# Designing an antibody against an eL14 domain protein

Target, a eukaryotic large ribosomal subunit protein eL14 domain-containing protein: MPFRRYVELGRVAMVNYGPDYGKLVVIVDFIDQNRALVDAPGMVRCQYNFKRLGLTDQVISVGKTPSKEELKAAWDSADVAGTFAASSWGKKLAKRKAKVESTDFSRYKDMVARVKRNRKVRAAMKA

Starting antibody Fv and first reference, numbered sequentially along each chain: VH: EVQLVESGGGLVKPGGSLKLSCAASGFKDEYYFMSWVRQSPEKRLEWVAEVDDGDGSTYYPDTLTGRFTISRDNAKNTLYLEMTSLRSEDTAMYYCASRTMTTDYWGQGTLVTVSA VL: DIVMTQSPSSLAVSVGEKVTMSCRSSQSLYQVLLRKNLLAWFQQKPGQSPKMLIYWASKRDSGVPDRFTGSGSGTDFTLTISSVQAEDLAVYYCKQYYRGQTFGGGTKLEIK

Structure prediction before any mutation:
């Protein structure tokens, strides 16, 4: 099967490297054969090498180099964040994030509970 | 609105030098590629220099390497073309242009005439 | 260097007629990653700077009338004006931007 995803105007992608790691963006233009111009509501439009982008399945309806207002309207209409969250990729990321946070918090809670239990046991044994 | 305004053209003798300027405005975020393209009296178009506004890399056609130097001043949003050892065949309208894979904006041009 | 050859060098037609002009490159302009031919068409009206009409060989720029159609792939490209208007009097250039930039010699369109 040929690839279903390719770089194109309106393609939603996730930043895989650098300070914007993990953010969703939309391709709004092509700089050259290796770089896209990307944007999202609340960010400054900037360039990324295609190697730093992971393509999602979603393509939103937007022309080239849209205004910030046009981009926000298309982004909100397509519910980019919600669509990604419902995707297989988005679900895997949410599950992974919840596991990491739960594990860290669980280890902390287990430690606190263990300390409290040990104090009770020691107190009871002295008695 | 994107606007590109060239200046610095004029009459110069063969062997002379000239520095062209291009004032860029209306760009809200980043410039991508900035170029100089010239048009001869015979209406032939020739790309003569290009700079990547992101990393400052410069590019020239093989046939013109060594006589023309492109540069920019990001603080002033200005592009330059420094031309040396000018010849009569360098007589042309010099356009400043800005491009991506899907855009190509041109200024009005500045005329350079190289004549004895 | 990629050489661009345009033909014809000039032609004259009446308003309402169909016009076809060609552009040939010395090597393929197809970019596999983008799935696009890196070929553009420009219009230069008398006394004006060039203006891009078509990019990626076939995509009209914003505001360009439907009568302008770009087609072709690889090394052979065509600009067609389906029903010429008086305001289409211009020189038309193709440009490759696969590696560097190279313009064709232009096709001058005159209105009879």
């Amino acid at each position: 099967m040929p690839f279903r995803r390719y770089v194109e105007l309106g393609r939603v992608a996730m930043v895989n490297y650098g300070p914007d790691y993990g953010k969703l963006v939309v391709i709004v233009d092509f700089i050259d054969q290796n770089r896209a111009l990307v944007d999202a509501p609340g960010m400054v439009r900037c360039q990324y090498n295609f190697k730093r982008l992971g393509l999602t399945d979603q393509v939103i309806s937007v022309g080239k180099t849209p205004s910030k207002e046009e981009l926000k309207a298309a982004w909100d209409s397509a519910d980019v964040a919600g669509t990604f969250a419902a995707s297989s990729w988005g679900k895997k990321l949410a599950k992974r994030k919840a596991k990491v946070e739960s594990t860290d918090f669980s280890r902390y809670k287990d430690m606190v509970a263990r300390v409290k239990r040990n104090r009770k046991v020691r107190a009871a044994m002295k008695a | 609105e994107v606007q590109l305004v060239e200046s610095g053209g004029g009459l110069v003798k063969p062997g002379g030098s000239l520095k062209l300027s291009c004032a860029a405005s209306g760009f809200k975020d980043e410039y991508y590629f900035m170029s100089w393209v010239r048009q001869s009296p015979e209406k032939r178009l020739e790309w003569v220099a290009e700079v990547d506004d992101g990393d400052g890399s410069t590019y020239y056609p093989d046939t013109l390497t060594g006589r023309f130097t492109i540069s920019r001043d990001n603080a002033k949003n200005t592009l330059y073309l420094e031309m040396t050892s000018l010849r009569s065949e360098d007589t042309a309208m010099y356009y400043c242009a800005s491009r991506t894979m899907t855009t190509d904006y041109w200024g009005q041009g500045t005329l350079v005439t190289v004549s004895a | 260097d990629i050489v661009m050859t345009q033909s014809p060098s000039s032609l004259a037609v009446s308003v309402g007629e169909k016009v076809t002009m060609s552009c040939r490159s010395s090597q393929s302009l197809y970019q596999v990653l983008l799935r696009k031919n890196l070929l553009a068409w420009f219009q230069q009206k008398p006394g004006q700077s060039p203006k891009m009409l078509i990019y990626w060989a076939s995509k009209r720029d914003s505001g360009v009338p439907d009568r302008f159609t770009g087609s072709g792939s690889g090394t052979d490209f065509t600009l067609t004006i389906s029903s010429v208007q008086a305001e289409d009097l211009a020189v038309y250039y193709c440009k490759q931007y696969y590696r560097g930039q190279t313009f064709g010699g232009g096709t001058k369109l005159e209105i009879k």

All structures and outcomes here come from computational predictions of the interface, not from measurements.

## The CDR3 loops and their neighbours

Problem: Light-chain Tyr98 hydrogen-bonds through its backbone to target Gln33. True or false: mutating tyrosine 98 to serine is predicted to cost some binding.

Solution: False; predicted binding is retained, and the reference stays. Serine keeps the bond, which needs no aromatic ring.

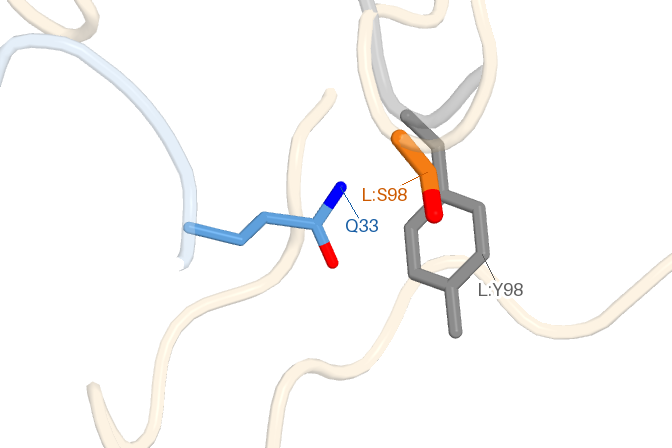
Light-chain tyrosine 98 to serine beside target Gln33, with the old side chain gray, the new one orange and the target blue. Each close-up shows one of several predicted models, with close polar atoms joined by dashes; the description keeps to bonds found in a majority of the models.

Problem: Heavy-chain Thr102 hydrogen-bonds to target Asp29 and Lys64, while light-chain Leu33 rests against target Phe50. Is changing threonine 102 to asparagine and leucine 33 to phenylalanine a predicted improvement?

Solution: No, a large step backward. The mutant cannot be placed reliably on the target, so its contacts cannot show which mutation is responsible.

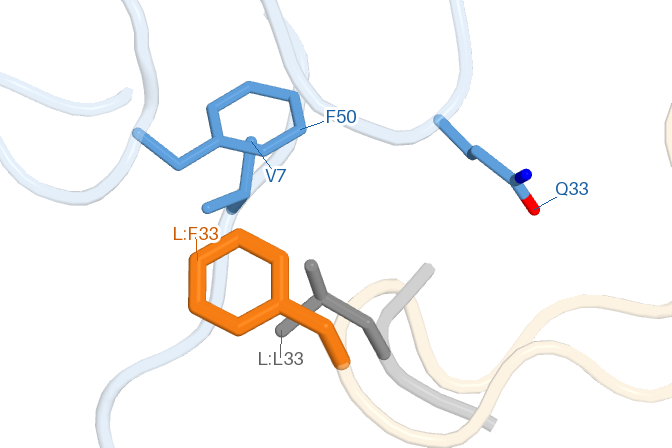
Light-chain leucine 33 to phenylalanine, with target Val7, Gln33 and Phe50.

Problem: Heavy-chain Phe33 lies against target Ile31 and Asp32, and heavy-chain Thr102 bonds to target Asp29. Will phenylalanine 33 to tryptophan plus threonine 102 to aspartate let the antibody engage more strongly?

Solution: No, far less strongly in the prediction, and the binding position is uncertain. Repulsion from target Asp29 or crowding by tryptophan could be the cause.

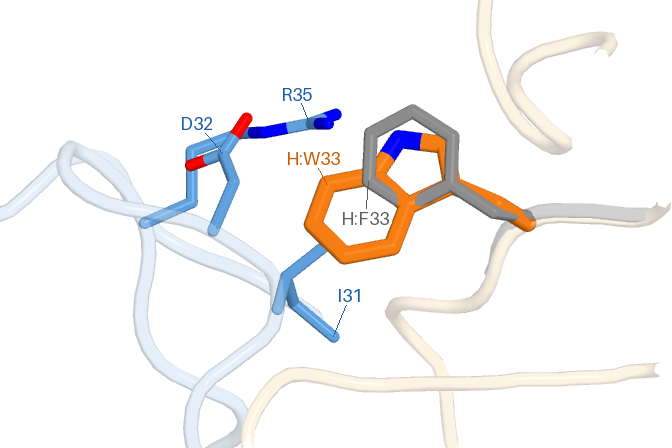
Heavy-chain phenylalanine 33 to tryptophan, overlaid on the reference pose with target Ile31, Asp32 and Arg35.

Problem: Heavy-chain Met101 touches target Phe30, Asp32 and Gln33, while light-chain Tyr97 only grazes that glutamine. Do methionine 101 to leucine and tyrosine 97 to leucine make a better or a worse binder?

Solution: A far better predicted binder, which becomes the reference. Heavy-chain Leu101 keeps a backbone-to-backbone hydrogen bond with target Phe30 and still touches Asp32, and light-chain Leu97 remains peripheral. Heavy-chain Glu30 gains a salt bridge to target Arg45. Leucine may fit position 101 better than flexible methionine, but neither mutation is tested alone.

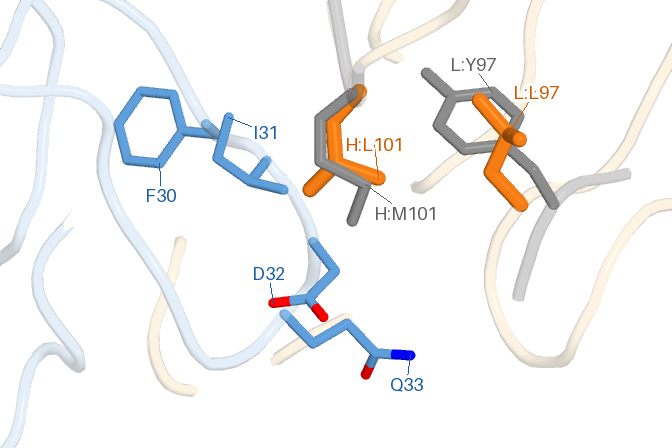
Heavy-chain methionine 101 to leucine and light-chain tyrosine 97 to leucine, with target Phe30 through Gln33.

## CDR-L1 and the rim of the interface

Problem: Light-chain Leu34 sits against target Val7, Phe30 and Phe50, whereas light-chain Val32 has no lasting contact. Which way does affinity move with valine 32 to glycine and leucine 34 to valine?

Solution: Predicted affinity moves downward. Light-chain Val34 reaches the same residues, so the contacts offer no clear explanation. The shorter side chain may fit less snugly, or glycine may loosen the loop.

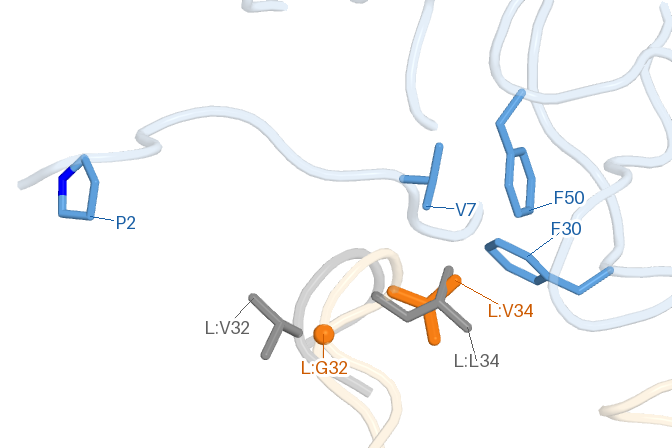
Light-chain leucine 34 to valine and valine 32 to glycine, with target Pro2, Val7, Phe30 and Phe50.

Problem: Heavy-chain Asp53 makes no consistent contact with the target. True or false: aspartate 53 to asparagine would weaken binding.

Solution: False; the mutant gains predicted binding and becomes the reference. Asparagine also stays clear of the target. Heavy-chain Tyr31 now meets target Ile31 and Leu37, while the salt bridge to target Arg45 disappears. Removing a negative charge may suit this partly acidic site or resettle nearby loops.

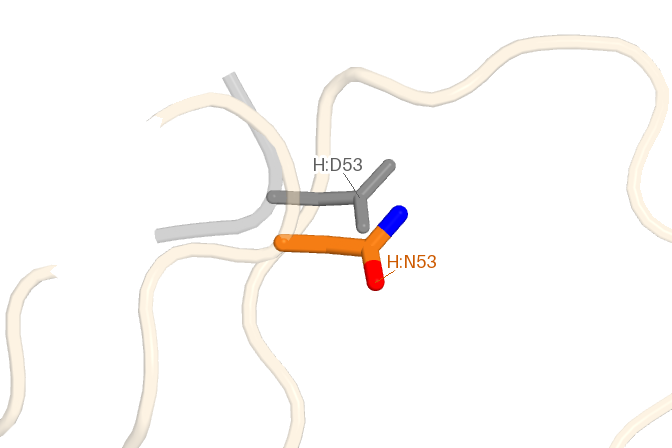
Heavy-chain aspartate 53 to asparagine, with no target residue near enough to draw.

Problem: Light-chain Arg35 touches target Tyr6 and bonds to the target's Arg4 backbone, and light-chain Asp61 forms a salt bridge with target Lys64. Are arginine 35 to phenylalanine and aspartate 61 to glycine predicted to improve on the reference?

Solution: No, they are a major setback. Phenylalanine still touches target Tyr6, but the hydrogen bond and salt bridge are gone. These losses probably outweigh new CDR-H3 bonds to the target backbone.

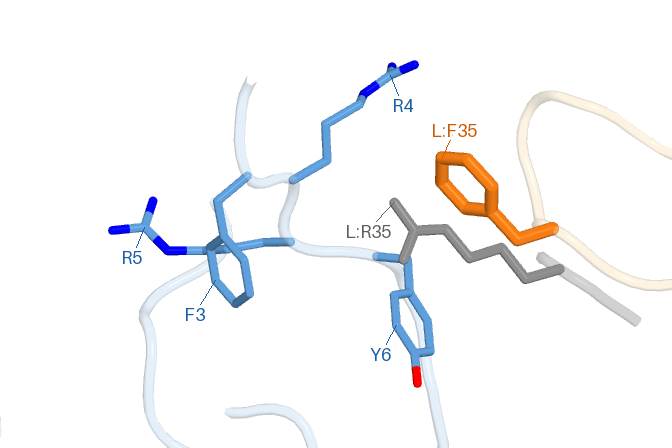
Light-chain arginine 35 to phenylalanine, with target Phe3 through Tyr6.

Problem: Light-chain Leu38 contacts target Gln33, and light-chain Tyr55, in the framework, lies along target Lys64. Will leucine 38 to tyrosine and tyrosine 55 to arginine strengthen binding?

Solution: No, predicted binding is much weaker, and no dependable arrangement emerges. Tyrosine may be too bulky at position 38, or arginine may repel the target's lysine.

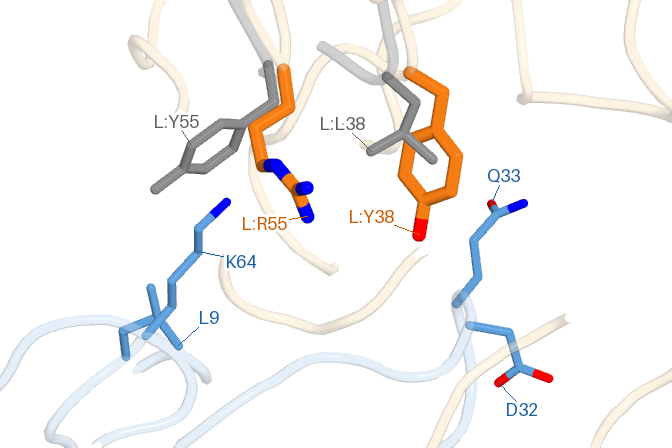
Light-chain leucine 38 to tyrosine and tyrosine 55 to arginine, overlaid on the reference pose with target Leu9, Asp32, Gln33 and Lys64.

## Around target Phe30 and Ile31

Problem: Heavy-chain Phe33 covers target Ile31 and Asp32, and light-chain Leu38 meets target Gln33. Is the binder better or worse with phenylalanine 33 to methionine and leucine 38 to serine?

Solution: Far worse, by prediction. Methionine only brushes target Ile31 and Arg35, and serine makes no stable contact. Lost packing at either site could explain the drop.

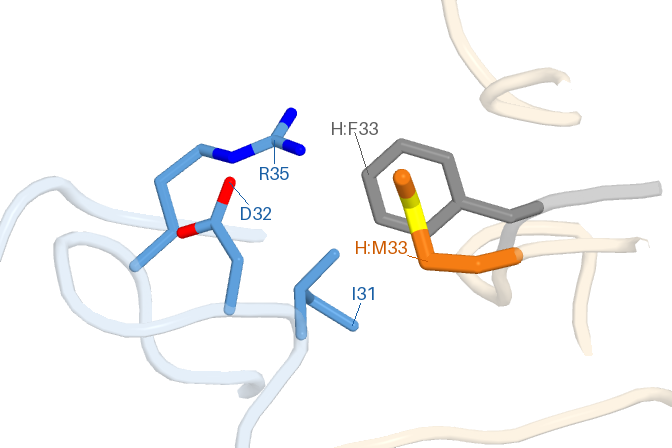
Heavy-chain phenylalanine 33 to methionine, with target Ile31, Asp32 and Arg35.

Problem: Light-chain Leu34 occupies the patch formed by target Val7, Phe30 and Phe50. Which direction does affinity take with leucine 34 to arginine?

Solution: Sharply downward in the prediction, although arginine keeps those contacts and adds hydrogen bonds to the target backbone at Asp32 and Gln33. Burying a charge among hydrophobic residues probably costs more than the bonds repay.

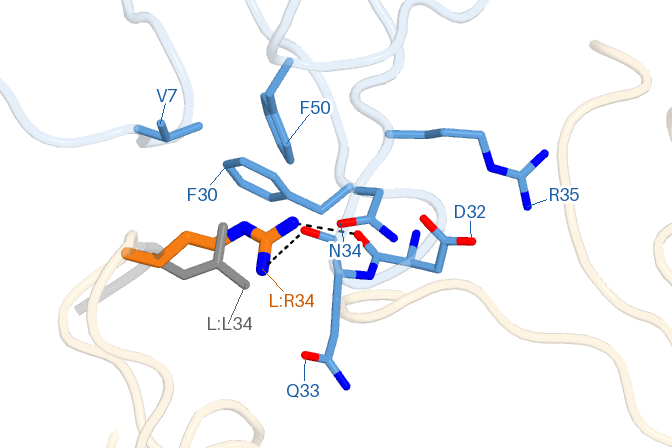
Light-chain leucine 34 to arginine, with target Val7, Phe30, Asp32, Gln33 and Phe50.

Problem: Light-chain Trp56 spans target Leu9 and Phe30. True or false: tryptophan 56 to tyrosine would cost some binding.

Solution: True, predicted binding falls. Tyrosine loses target Leu9 and only skims Phe30, suggesting that its smaller, hydroxyl-bearing ring covers this nonpolar surface poorly.

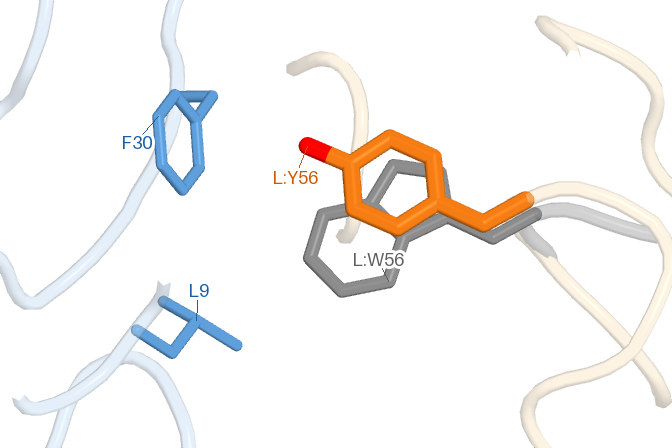
Light-chain tryptophan 56 to tyrosine, with target Leu9 and Phe30.

Problem: Heavy-chain Tyr31 touches target Ile31, Leu37, Cys46 and Gln47, and light-chain Trp56 touches target Leu9 and Phe30. Is tyrosine 31 to phenylalanine with tryptophan 56 to phenylalanine a predicted improvement?

Solution: Yes, and this mutant becomes the reference. Heavy-chain Phe31 keeps the tyrosine's partners. Light-chain Phe56 loses target Leu9 but holds target Phe30, which heavy-chain Thr102 now also touches. Rings without polar groups may suit these surfaces, though the two contributions cannot be separated.

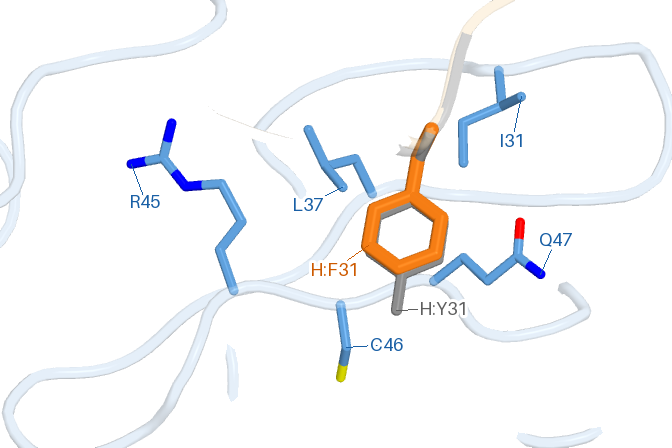
Heavy-chain tyrosine 31 to phenylalanine, with target Ile31, Leu37, Arg45, Cys46 and Gln47.

Problem: Light-chain Leu34 contacts target Phe30 and Phe50, and light-chain Phe56 shares target Phe30. Will leucine 34 to phenylalanine and phenylalanine 56 to tryptophan let the antibody bind more tightly?

Solution: No, it is expected to bind less tightly. Yet light-chain Phe34 adds target Val7 and Gln33, and the tryptophan regains target Leu9. The contacts do not explain the loss, though two larger side chains may crowd the patch.

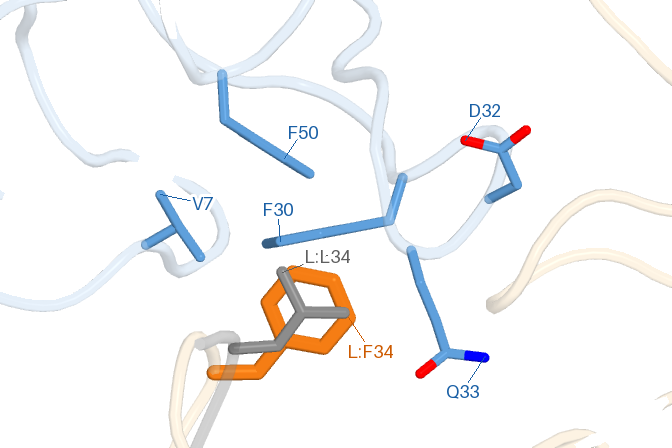
Light-chain leucine 34 to phenylalanine, with target Val7, Phe30, Gln33 and Phe50.

Problem: Heavy-chain Asp29 leans on target Leu37, and heavy-chain Phe33 on target Ile31 and Asp32. Do aspartate 29 to phenylalanine and phenylalanine 33 to leucine make a better or a worse binder?

Solution: Neither; predicted binding is comparable, and the reference stays. Heavy-chain Phe29 finds no steady partner, and heavy-chain Leu33 keeps only target Ile31. A new hydrogen bond from heavy-chain Asn53 to target Arg35 may help offset the lost packing.

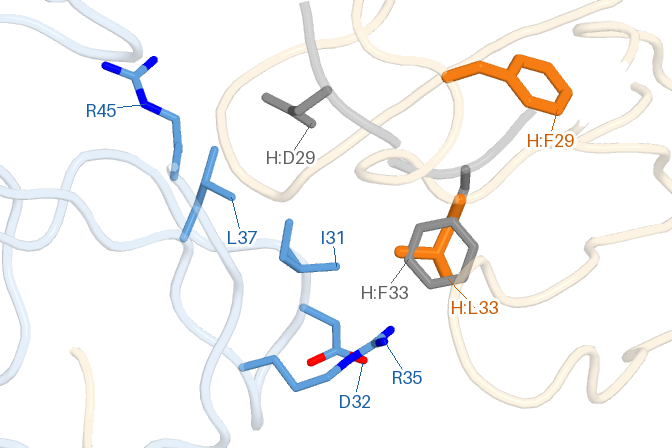
Heavy-chain phenylalanine 33 to leucine and aspartate 29 to phenylalanine, with target Ile31, Asp32, Arg35, Leu37 and Arg45.

## The whole interface

The best design is predicted to bind far better than the start. It carries heavy-chain Phe31, Asn53 and Leu101, with light-chain Phe56 and Leu97.

Its sequence: VH: EVQLVESGGGLVKPGGSLKLSCAASGFKDEFYFMSWVRQSPEKRLEWVAEVDNGDGSTYYPDTLTGRFTISRDNAKNTLYLEMTSLRSEDTAMYYCASRTLTTDYWGQGTLVTVSA VL: DIVMTQSPSSLAVSVGEKVTMSCRSSQSLYQVLLRKNLLAWFQQKPGQSPKMLIYFASKRDSGVPDRFTGSGSGTDFTLTISSVQAEDLAVYYCKQLYRGQTFGGGTKLEIK

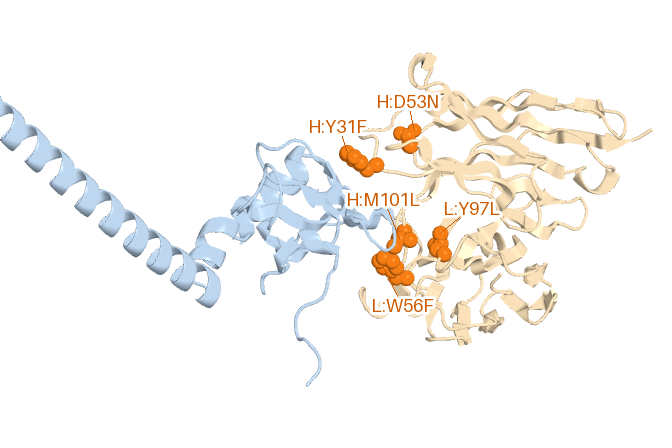
The final complex, with the target pale blue, the antibody pale orange and the mutated side chains as orange spheres.

The predictions favor a binder centred on the target strand from Asp29 to Asp32. Heavy-chain Thr100 and Thr102 hydrogen-bond to target Asp29, and heavy-chain Leu101 pairs with the backbone of target Phe30. Nonpolar side chains surround this core: heavy-chain Phe31 and Phe33 cover target Ile31, while light-chain Leu34 and Phe56 cover target Phe30.

At the rim, they favor neutral asparagine over aspartate at heavy-chain 53. They also support keeping light-chain Arg35 for its bond to the target backbone, light-chain Leu38 against target Gln33, and light-chain Tyr55 and Asp61 beside target Lys64, although that evidence comes from paired mutations.

The clearest things to avoid are arginine at light-chain 34 and tyrosine at light-chain 56. Pairs that resize light-chain Leu34 or replace heavy-chain Thr102 also lower predicted binding. Matching the size and polarity of each patch appears to matter more than adding contacts.